Nanobody variants against the SANT domain of ISW1

The starting design was a 123-residue nanobody set against the SANT domain of ISW1, a chromatin-remodeling ATPase from Saccharomyces cerevisiae. All structures and binding changes here were computed predictions, not observations.

Target sequence: NKRTYSEEEDRFILLMLFKYGLDRDDVYELVRDEIRDCPLFELDFYFRSRTPVELARRGNTLLQC

Starting nanobody: EVQLVESGGGLVQPGGSLTLSCAASGFDASSHLMAWYRQAPGKKRELVAGIYSSGNAEYMDSVKGRFTISRDNAKNSVYLQMNSLRAEDTAVYYCATLILSIDPADPGYYPLWGQGTLVTVSS

Predicted starting complex, target first:
């Protein structure tokens, strides 16, 4: 699980945070669900297996850059 | 007017090779995850291969070692080199990407598809 996120994965996370809003307690559950529903990530087993906690850590990093 | 246009399909014997091309217009493909899907008659469309802007590529298991996805950013194009073709590879092949929208009224994404190019593998 030490692979770095791609630019496309980062943009997708940010888009989903923009879509759902950061004020939801469950926003990263929604991000995970969207990743699993997106047909173009079907073979991206790393991204599809991220937990909401892992996605939140990445999301927080992206928002501070 | 974003578009994907596939070409290069045709009839080939088992064991043969084909190169599919996908020309993108209306957006910069070099910054997008680009993918090839295929759909055989009576079957669901399936993801064959994808390539990230980094050059990192992923493949469905049955094509690993036989197919190679690549991009040429100068031509705004993506390719699928198909070697050691089998009858099971017969399908319409589609190029695809995600288009992201930050429209505040309806943020989200949609897949963009080309029209497809037919590959027939038959003796």
């Amino acid at each position: 699980n030490k692979r770095t996120y791609s630019e496309e994965e980062d943009r997708f996370i940010l888009l989903m945070l923009f879509k759902y809003g950061l004020d939801r307690d469950d926003v990263y559950e929604l991000v995970r669900d969207e990743i699993r529903d997106c047909p173009l990530f079907e073979l991206d087993f790393y991204f599809r297996s991220r937990t909401p906690v892992e996605l939140a850590r990445r999301g927080n990093t992206l928002l501070q850059c | 007017e974003v578009q994907l246009v596939e070409s290069g399909g045709g009839l080939v014997q088992p064991g043969g090779s084909l190169t599919l091309s996908c020309a993108a217009s209306g957006f910069d493909a070099s910054s997008h995850l680009m993918a090839w899907y295929r759909q055989a008659p009576g079957k669901k469309r399936e993801l064959v291969a994808g390539i990230y802007s980094s050059g990192n590529a992923e493949y469905m298991d049955s094509v690993k070692g036989r197919f190679t996805i690549s991009r040429d950013n100068a031509k705004n194009s993506v390719y699928l080199q198909m070697n050691s073709l089998r009858a099971e590879d017969t399908a319409v092949y589609y190029c695809a990407t995600l288009i992201l929208s930050i429209d505040p009224a309806d943020p989200g994404y949609y897949p963009l598809w080309g029209q497809g190019t037919l590959v027939t593998v038959s003796s």

Numbering is sequential along each chain, not by an antibody scheme. The binder's CDR3 lay against a helical stretch of the target from Arg11 to Lys19, while CDR1 and CDR2 hydrogen-bonded to target Glu8. Framework residues Tyr37 and Leu47 helped all three CDRs cover the target's loop from Cys38 to Asp44. Each mutant was made from, and compared with, the best design so far, called the incumbent.

1. Leucine 33 to tryptophan, in CDR1, gave a far weaker binder than the start by the model's reckoning. Leu33 had nestled against target Glu8, Leu40 and Phe41, its backbone hydrogen-bonding to Glu8. The mutant could not be placed reliably, perhaps because an indole ring was too bulky there. The start remained the incumbent.

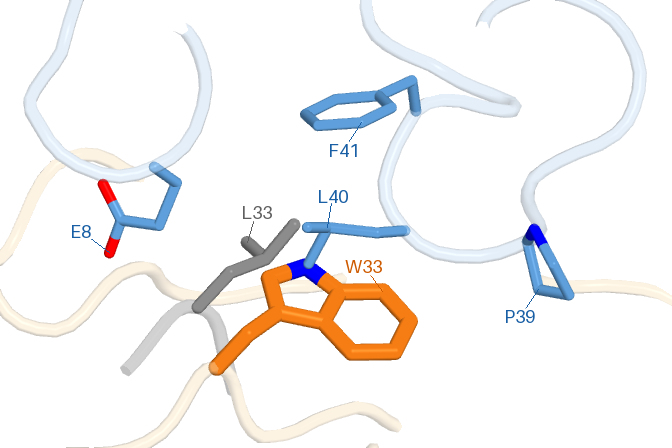
Leucine 33 to tryptophan beside target Glu8, Leu40 and Phe41, with the old side chain gray, the new one orange and target residues blue. Throughout, dashed lines are the polar contacts of just the one model drawn; the text counts only contacts that most of the models share.

2. Serine 31 to threonine, glutamate 58 to lysine and isoleucine 102 to phenylalanine made for a better predicted binder, which became the incumbent. In CDR3, Phe102 rested on target Leu15 and Phe18, which isoleucine had only grazed. In CDR2, Lys58 lost a hydrogen bond to the backbone of target Asp44 and traded one like-charged neighbor, Asp44, for another, target Arg3. Thr31 kept the backbone hydrogen bond to target Arg11. Added hydrophobic burial was a plausible cause, though no mutation was isolated.

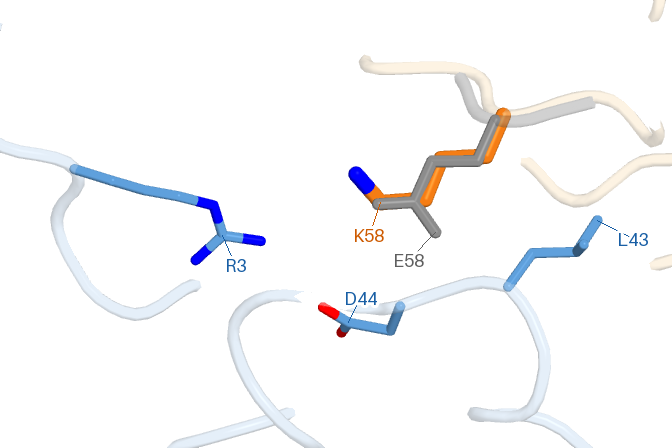
Glutamate 58 to lysine, with target Arg3, Leu43 and Asp44.

3. Threonine 31 to serine, histidine 32 to tyrosine and asparagine 56 to serine left predicted affinity near parity, and the incumbent stayed. Position 31 bonded to target Arg11 through its backbone, which serine supplied too. Its CDR1 neighbor Tyr32 only brushed target Glu8, as histidine had, and neither residue at 56, in CDR2, made lasting contact.

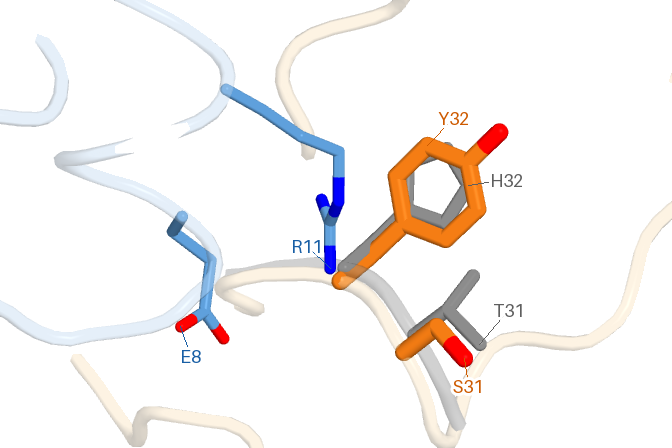
Threonine 31 to serine and histidine 32 to tyrosine, with target Glu8 and Arg11.

4. Lysine 58 to histidine, aspartate 103 to serine and proline 107 to leucine gave a mutant predicted to bind about as well as the incumbent, which was retained. His58 still lay against target Leu43 and Asp44, and Ser103 lost a faint contact with target Phe18. In CDR3, Leu107 kept proline's contacts with target Phe18 and Lys19 and also reached Leu15. Binder Pro104 left Phe18, however, so gains and losses may have cancelled.

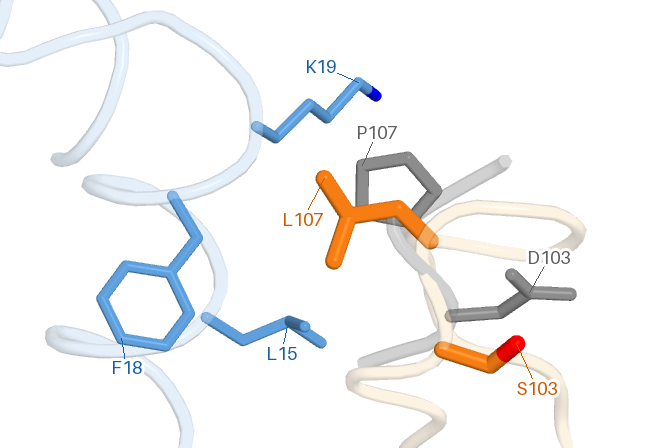
Proline 107 to leucine and aspartate 103 to serine, with target Leu15, Phe18 and Lys19.

5. With lysine 58 to glutamate and alanine 105 to proline, the modelled binder held the target about as firmly, and neither was kept. Glu58 retained the contact with target Leu43 but put a negative charge back near target Asp44. Position 105, in CDR3, stayed off the interface.

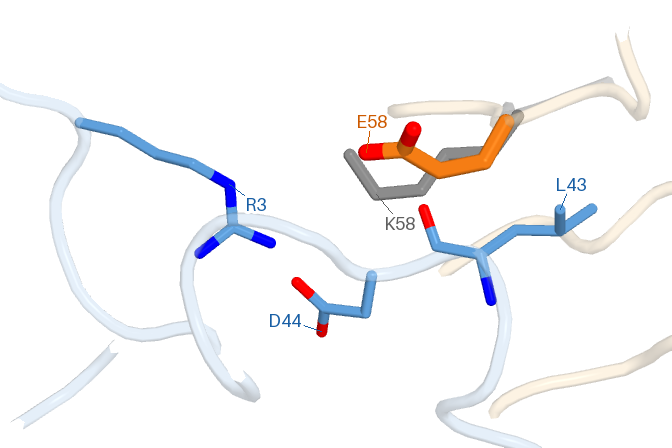
Lysine 58 to glutamate, with target Arg3, Leu43 and Asp44.

6. Histidine 32 to serine with lysine 58 to glutamate was, by the model's estimate, about as good as the incumbent, which stood. Ser32 remained at the fringe of target Glu8, and this time Glu58 regained its bond to the backbone of target Asp44. Two charge reversals with little effect suggested that lysine had not driven the gain in mutant 2.

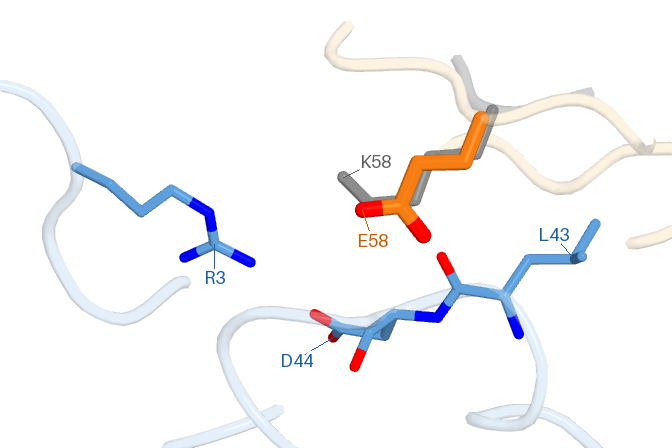
Target Arg3, Leu43 and Asp44 around the lysine 58 to glutamate mutation.

7. Lysine 58 to proline and proline 107 to leucine made for a slightly better predicted binder, and both were carried forward. Pro58 kept only the contact with target Leu43 and put no charge near target Arg3 or Asp44. Leu107 again spanned target Leu15, Phe18 and Lys19, while binder Phe102 reached target Leu14. Leu107 had also appeared in the neutral mutant 4, so the small gain could not be assigned to it alone.

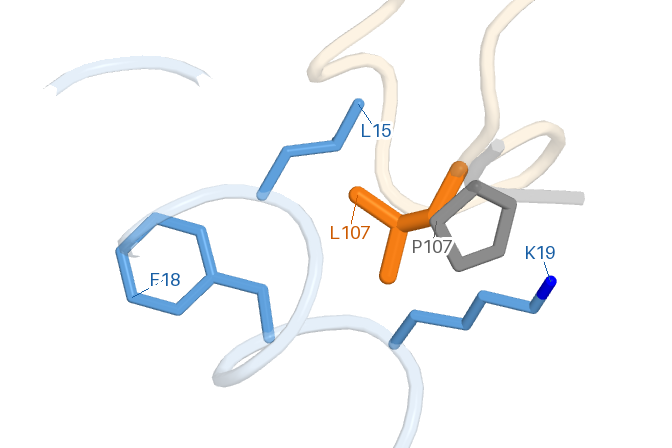
Proline 107 to leucine, with target Leu15, Phe18 and Lys19.

8. Serine 53 to histidine, leucine 100 to arginine and leucine 107 to methionine brought a large loss of predicted affinity and were discarded. No trustworthy binding mode emerged. Ser53, in CDR2, had bonded to target Glu8 through both backbone and side chain, and Leu100, in CDR3, had leaned on target Arg11 and Leu15. Crowding at Glu8 or repulsion from Arg11 could have been responsible, and a cost from Met107 could not be excluded.

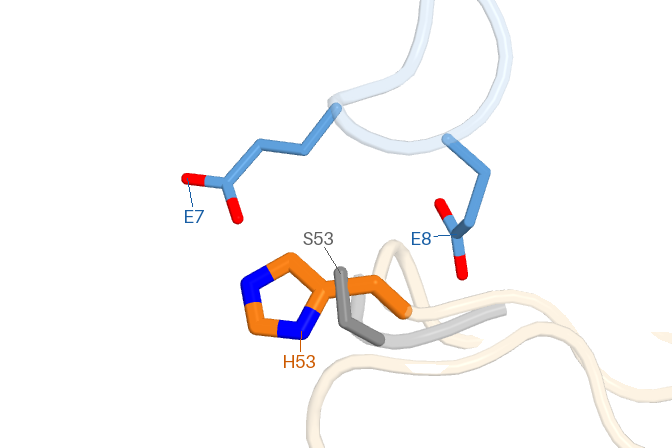
Serine 53 to histidine, with target Glu7 and Glu8.

9. Threonine 31 to serine, asparagine 56 to serine and leucine 100 to tyrosine gave a mutant computed to bind worse than the incumbent, so it was dropped. Tyr100 kept leucine's partners, added target Phe12 and hydrogen-bonded to the backbone of target Glu8. However, binder Leu98 lost Phe12, and binder Leu107 lost target Leu15. Both serines had been tolerated in mutant 3, so the likelier cause was the larger ring displacing its neighbors.

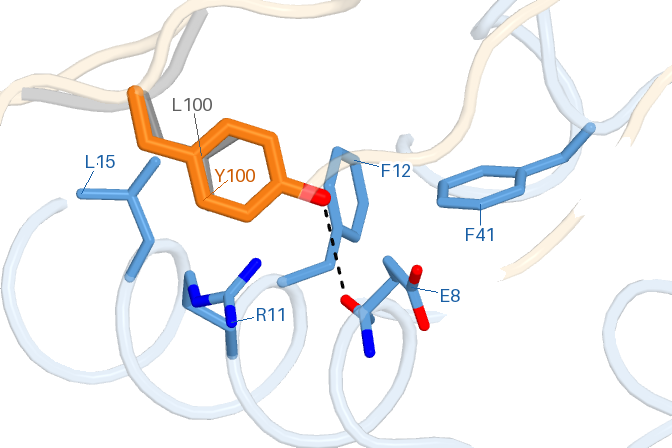
Leucine 100 to tyrosine, with target Glu8, Arg11, Phe12 and Leu15.

10. With tyrosine 59 to valine, the binder was predicted to hold the target about as firmly, and the incumbent was unchanged. Both side chains at this CDR2 position merely skimmed target Leu43, so the ring apparently contributed little.

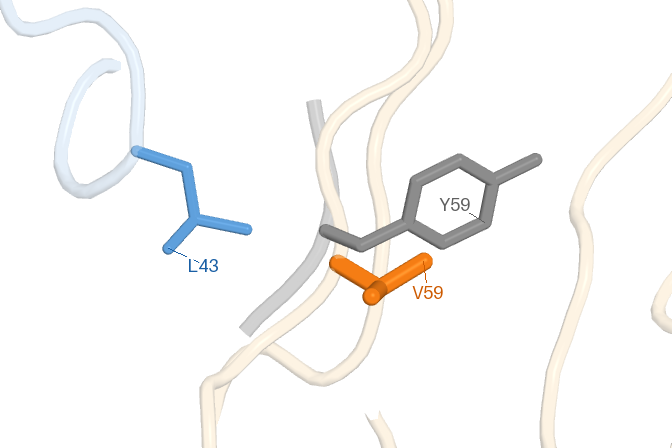
Tyrosine 59 to valine, with target Leu43.

11. Serine 53 to lysine, proline 58 to leucine and threonine 97 to leucine produced a weaker binder by the model's reckoning, and none was kept. Lys53 formed a salt bridge with target Glu7 but gave up serine's side-chain bond to target Glu8. The backbone bonds from binder Thr31 to target Arg11 and from binder Leu33 to Glu8 also disappeared. Leu58 added contact with target Asp44, while position 97 still scarcely met target Leu40. The lost hydrogen bonds probably outweighed the new charge pair.

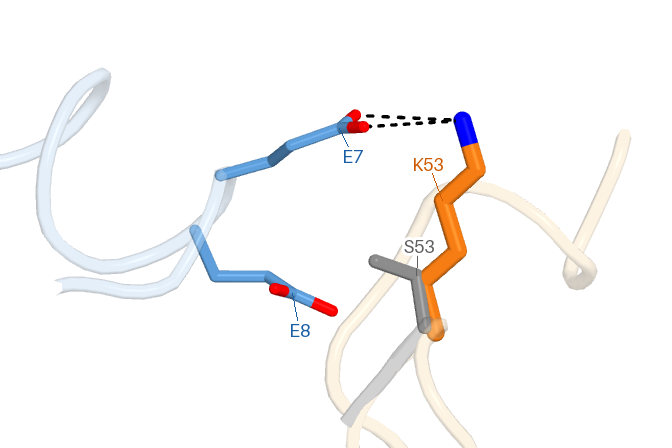
Serine 53 to lysine, with target Glu7 and Glu8.

12. Alanine 105 to serine, aspartate 106 to proline and tyrosine 110 to arginine made for a far worse predicted binder and were set aside. None of these CDR3 positions touched the target steadily, before or after, so their own contacts did not explain the result. Binder Leu100 and Phe102 both lost target Arg11, and Phe102 lost target Leu14, possibly reflecting an altered loop shape.

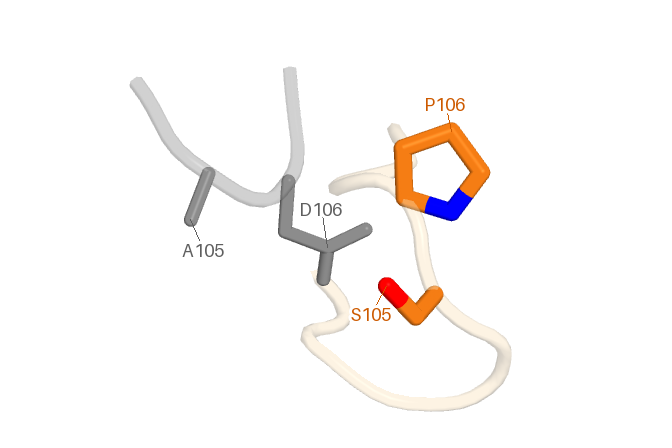
Alanine 105 to serine and aspartate 106 to proline, with the old binder overlaid on the new pose and no target residue near enough to draw.

13. Threonine 31 to aspartate, leucine 33 to alanine and tyrosine 109 to lysine led to a steep fall in predicted affinity, leaving the incumbent in place. The complex could not be modelled with confidence. Tyr109, in CDR3, had covered target Phe12, Leu15, Met16 and Cys38 and hydrogen-bonded to target Glu34. Lysine probably suited that largely nonpolar patch poorly, and Ala33 may have left a cavity, but the three effects could not be separated.

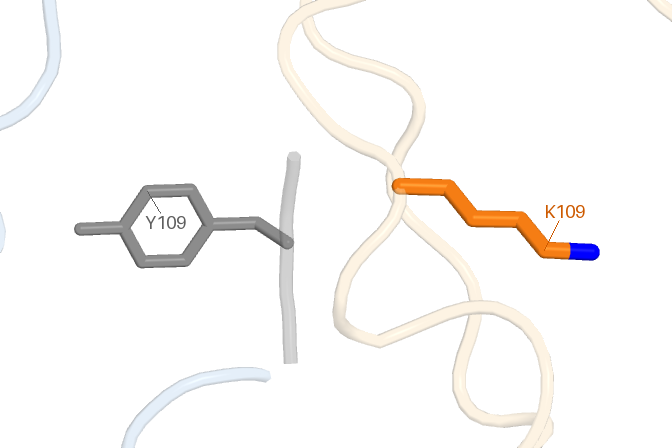
Tyrosine 109 to lysine, with the old binder overlaid on the new pose and no target residue within drawing range.

14. Proline 111 to valine, in CDR3, was predicted to bind better than the incumbent and replaced it. Proline had hardly reached target Leu40, whereas valine settled against both Pro39 and Leu40, and binder Ala35 also closed on Leu40. Fuller nonpolar coverage of this loop appeared to outweigh the losses, which included the hydrogen bond from binder Tyr109 to target Glu34.

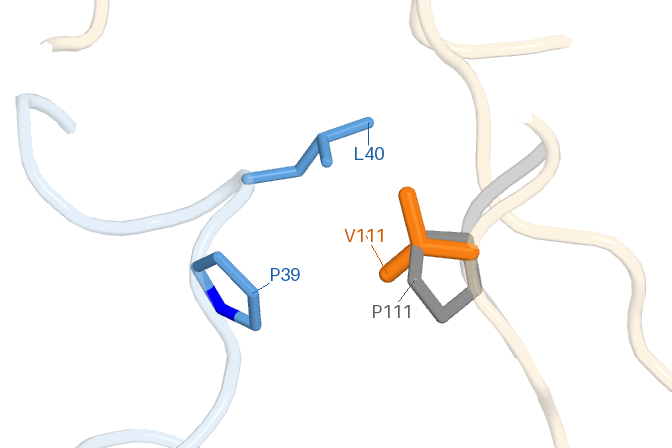
Proline 111 to valine, with target Pro39 and Leu40.

Mutant 14 was the best design overall, predicted to bind far better than the start, with a confidently modelled interface. It carried Thr31, Pro58, Phe102, Leu107 and Val111.

Final nanobody: EVQLVESGGGLVQPGGSLTLSCAASGFDASTHLMAWYRQAPGKKRELVAGIYSSGNAPYMDSVKGRFTISRDNAKNSVYLQMNSLRAEDTAVYYCATLILSFDPADLGYYVLWGQGTLVTVSS

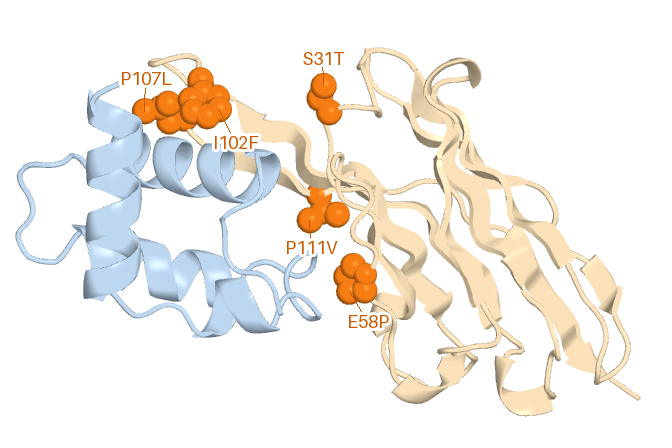
The whole final complex, with the target pale blue, the binder pale orange and side chains that differ from the start as orange spheres.

The predictions favored a binder that covered two hydrophobic surfaces and preserved a polar anchor. The target's helical face, from Phe12 to Phe18, took aliphatic and aromatic side chains: binder Leu100, Phe102, Leu107 and Tyr109. The target's loop around Pro39, Leu40 and Phe41 took the binder's small to medium nonpolar Leu33, Ala35, Leu98 and Val111, the last being the only gain traced to a single mutation. Binder Tyr37 hydrogen-bonded to that loop's backbone, and Leu47 covered target Leu43. The anchor came from a small hydroxyl side chain at binder position 53 and the backbones of 31, 33 and 53, holding target Glu8 and Arg11.

Binder positions 32, 56, 58 and 59 tolerated substitution. The predictions argued against tryptophan at 33 and, less certainly because the mutations came in groups, against large residues at 53, arginine or tyrosine at 100, alanine at 33, lysine at 109, and reworking CDR3 around 106 and 110, even where it did not touch the target.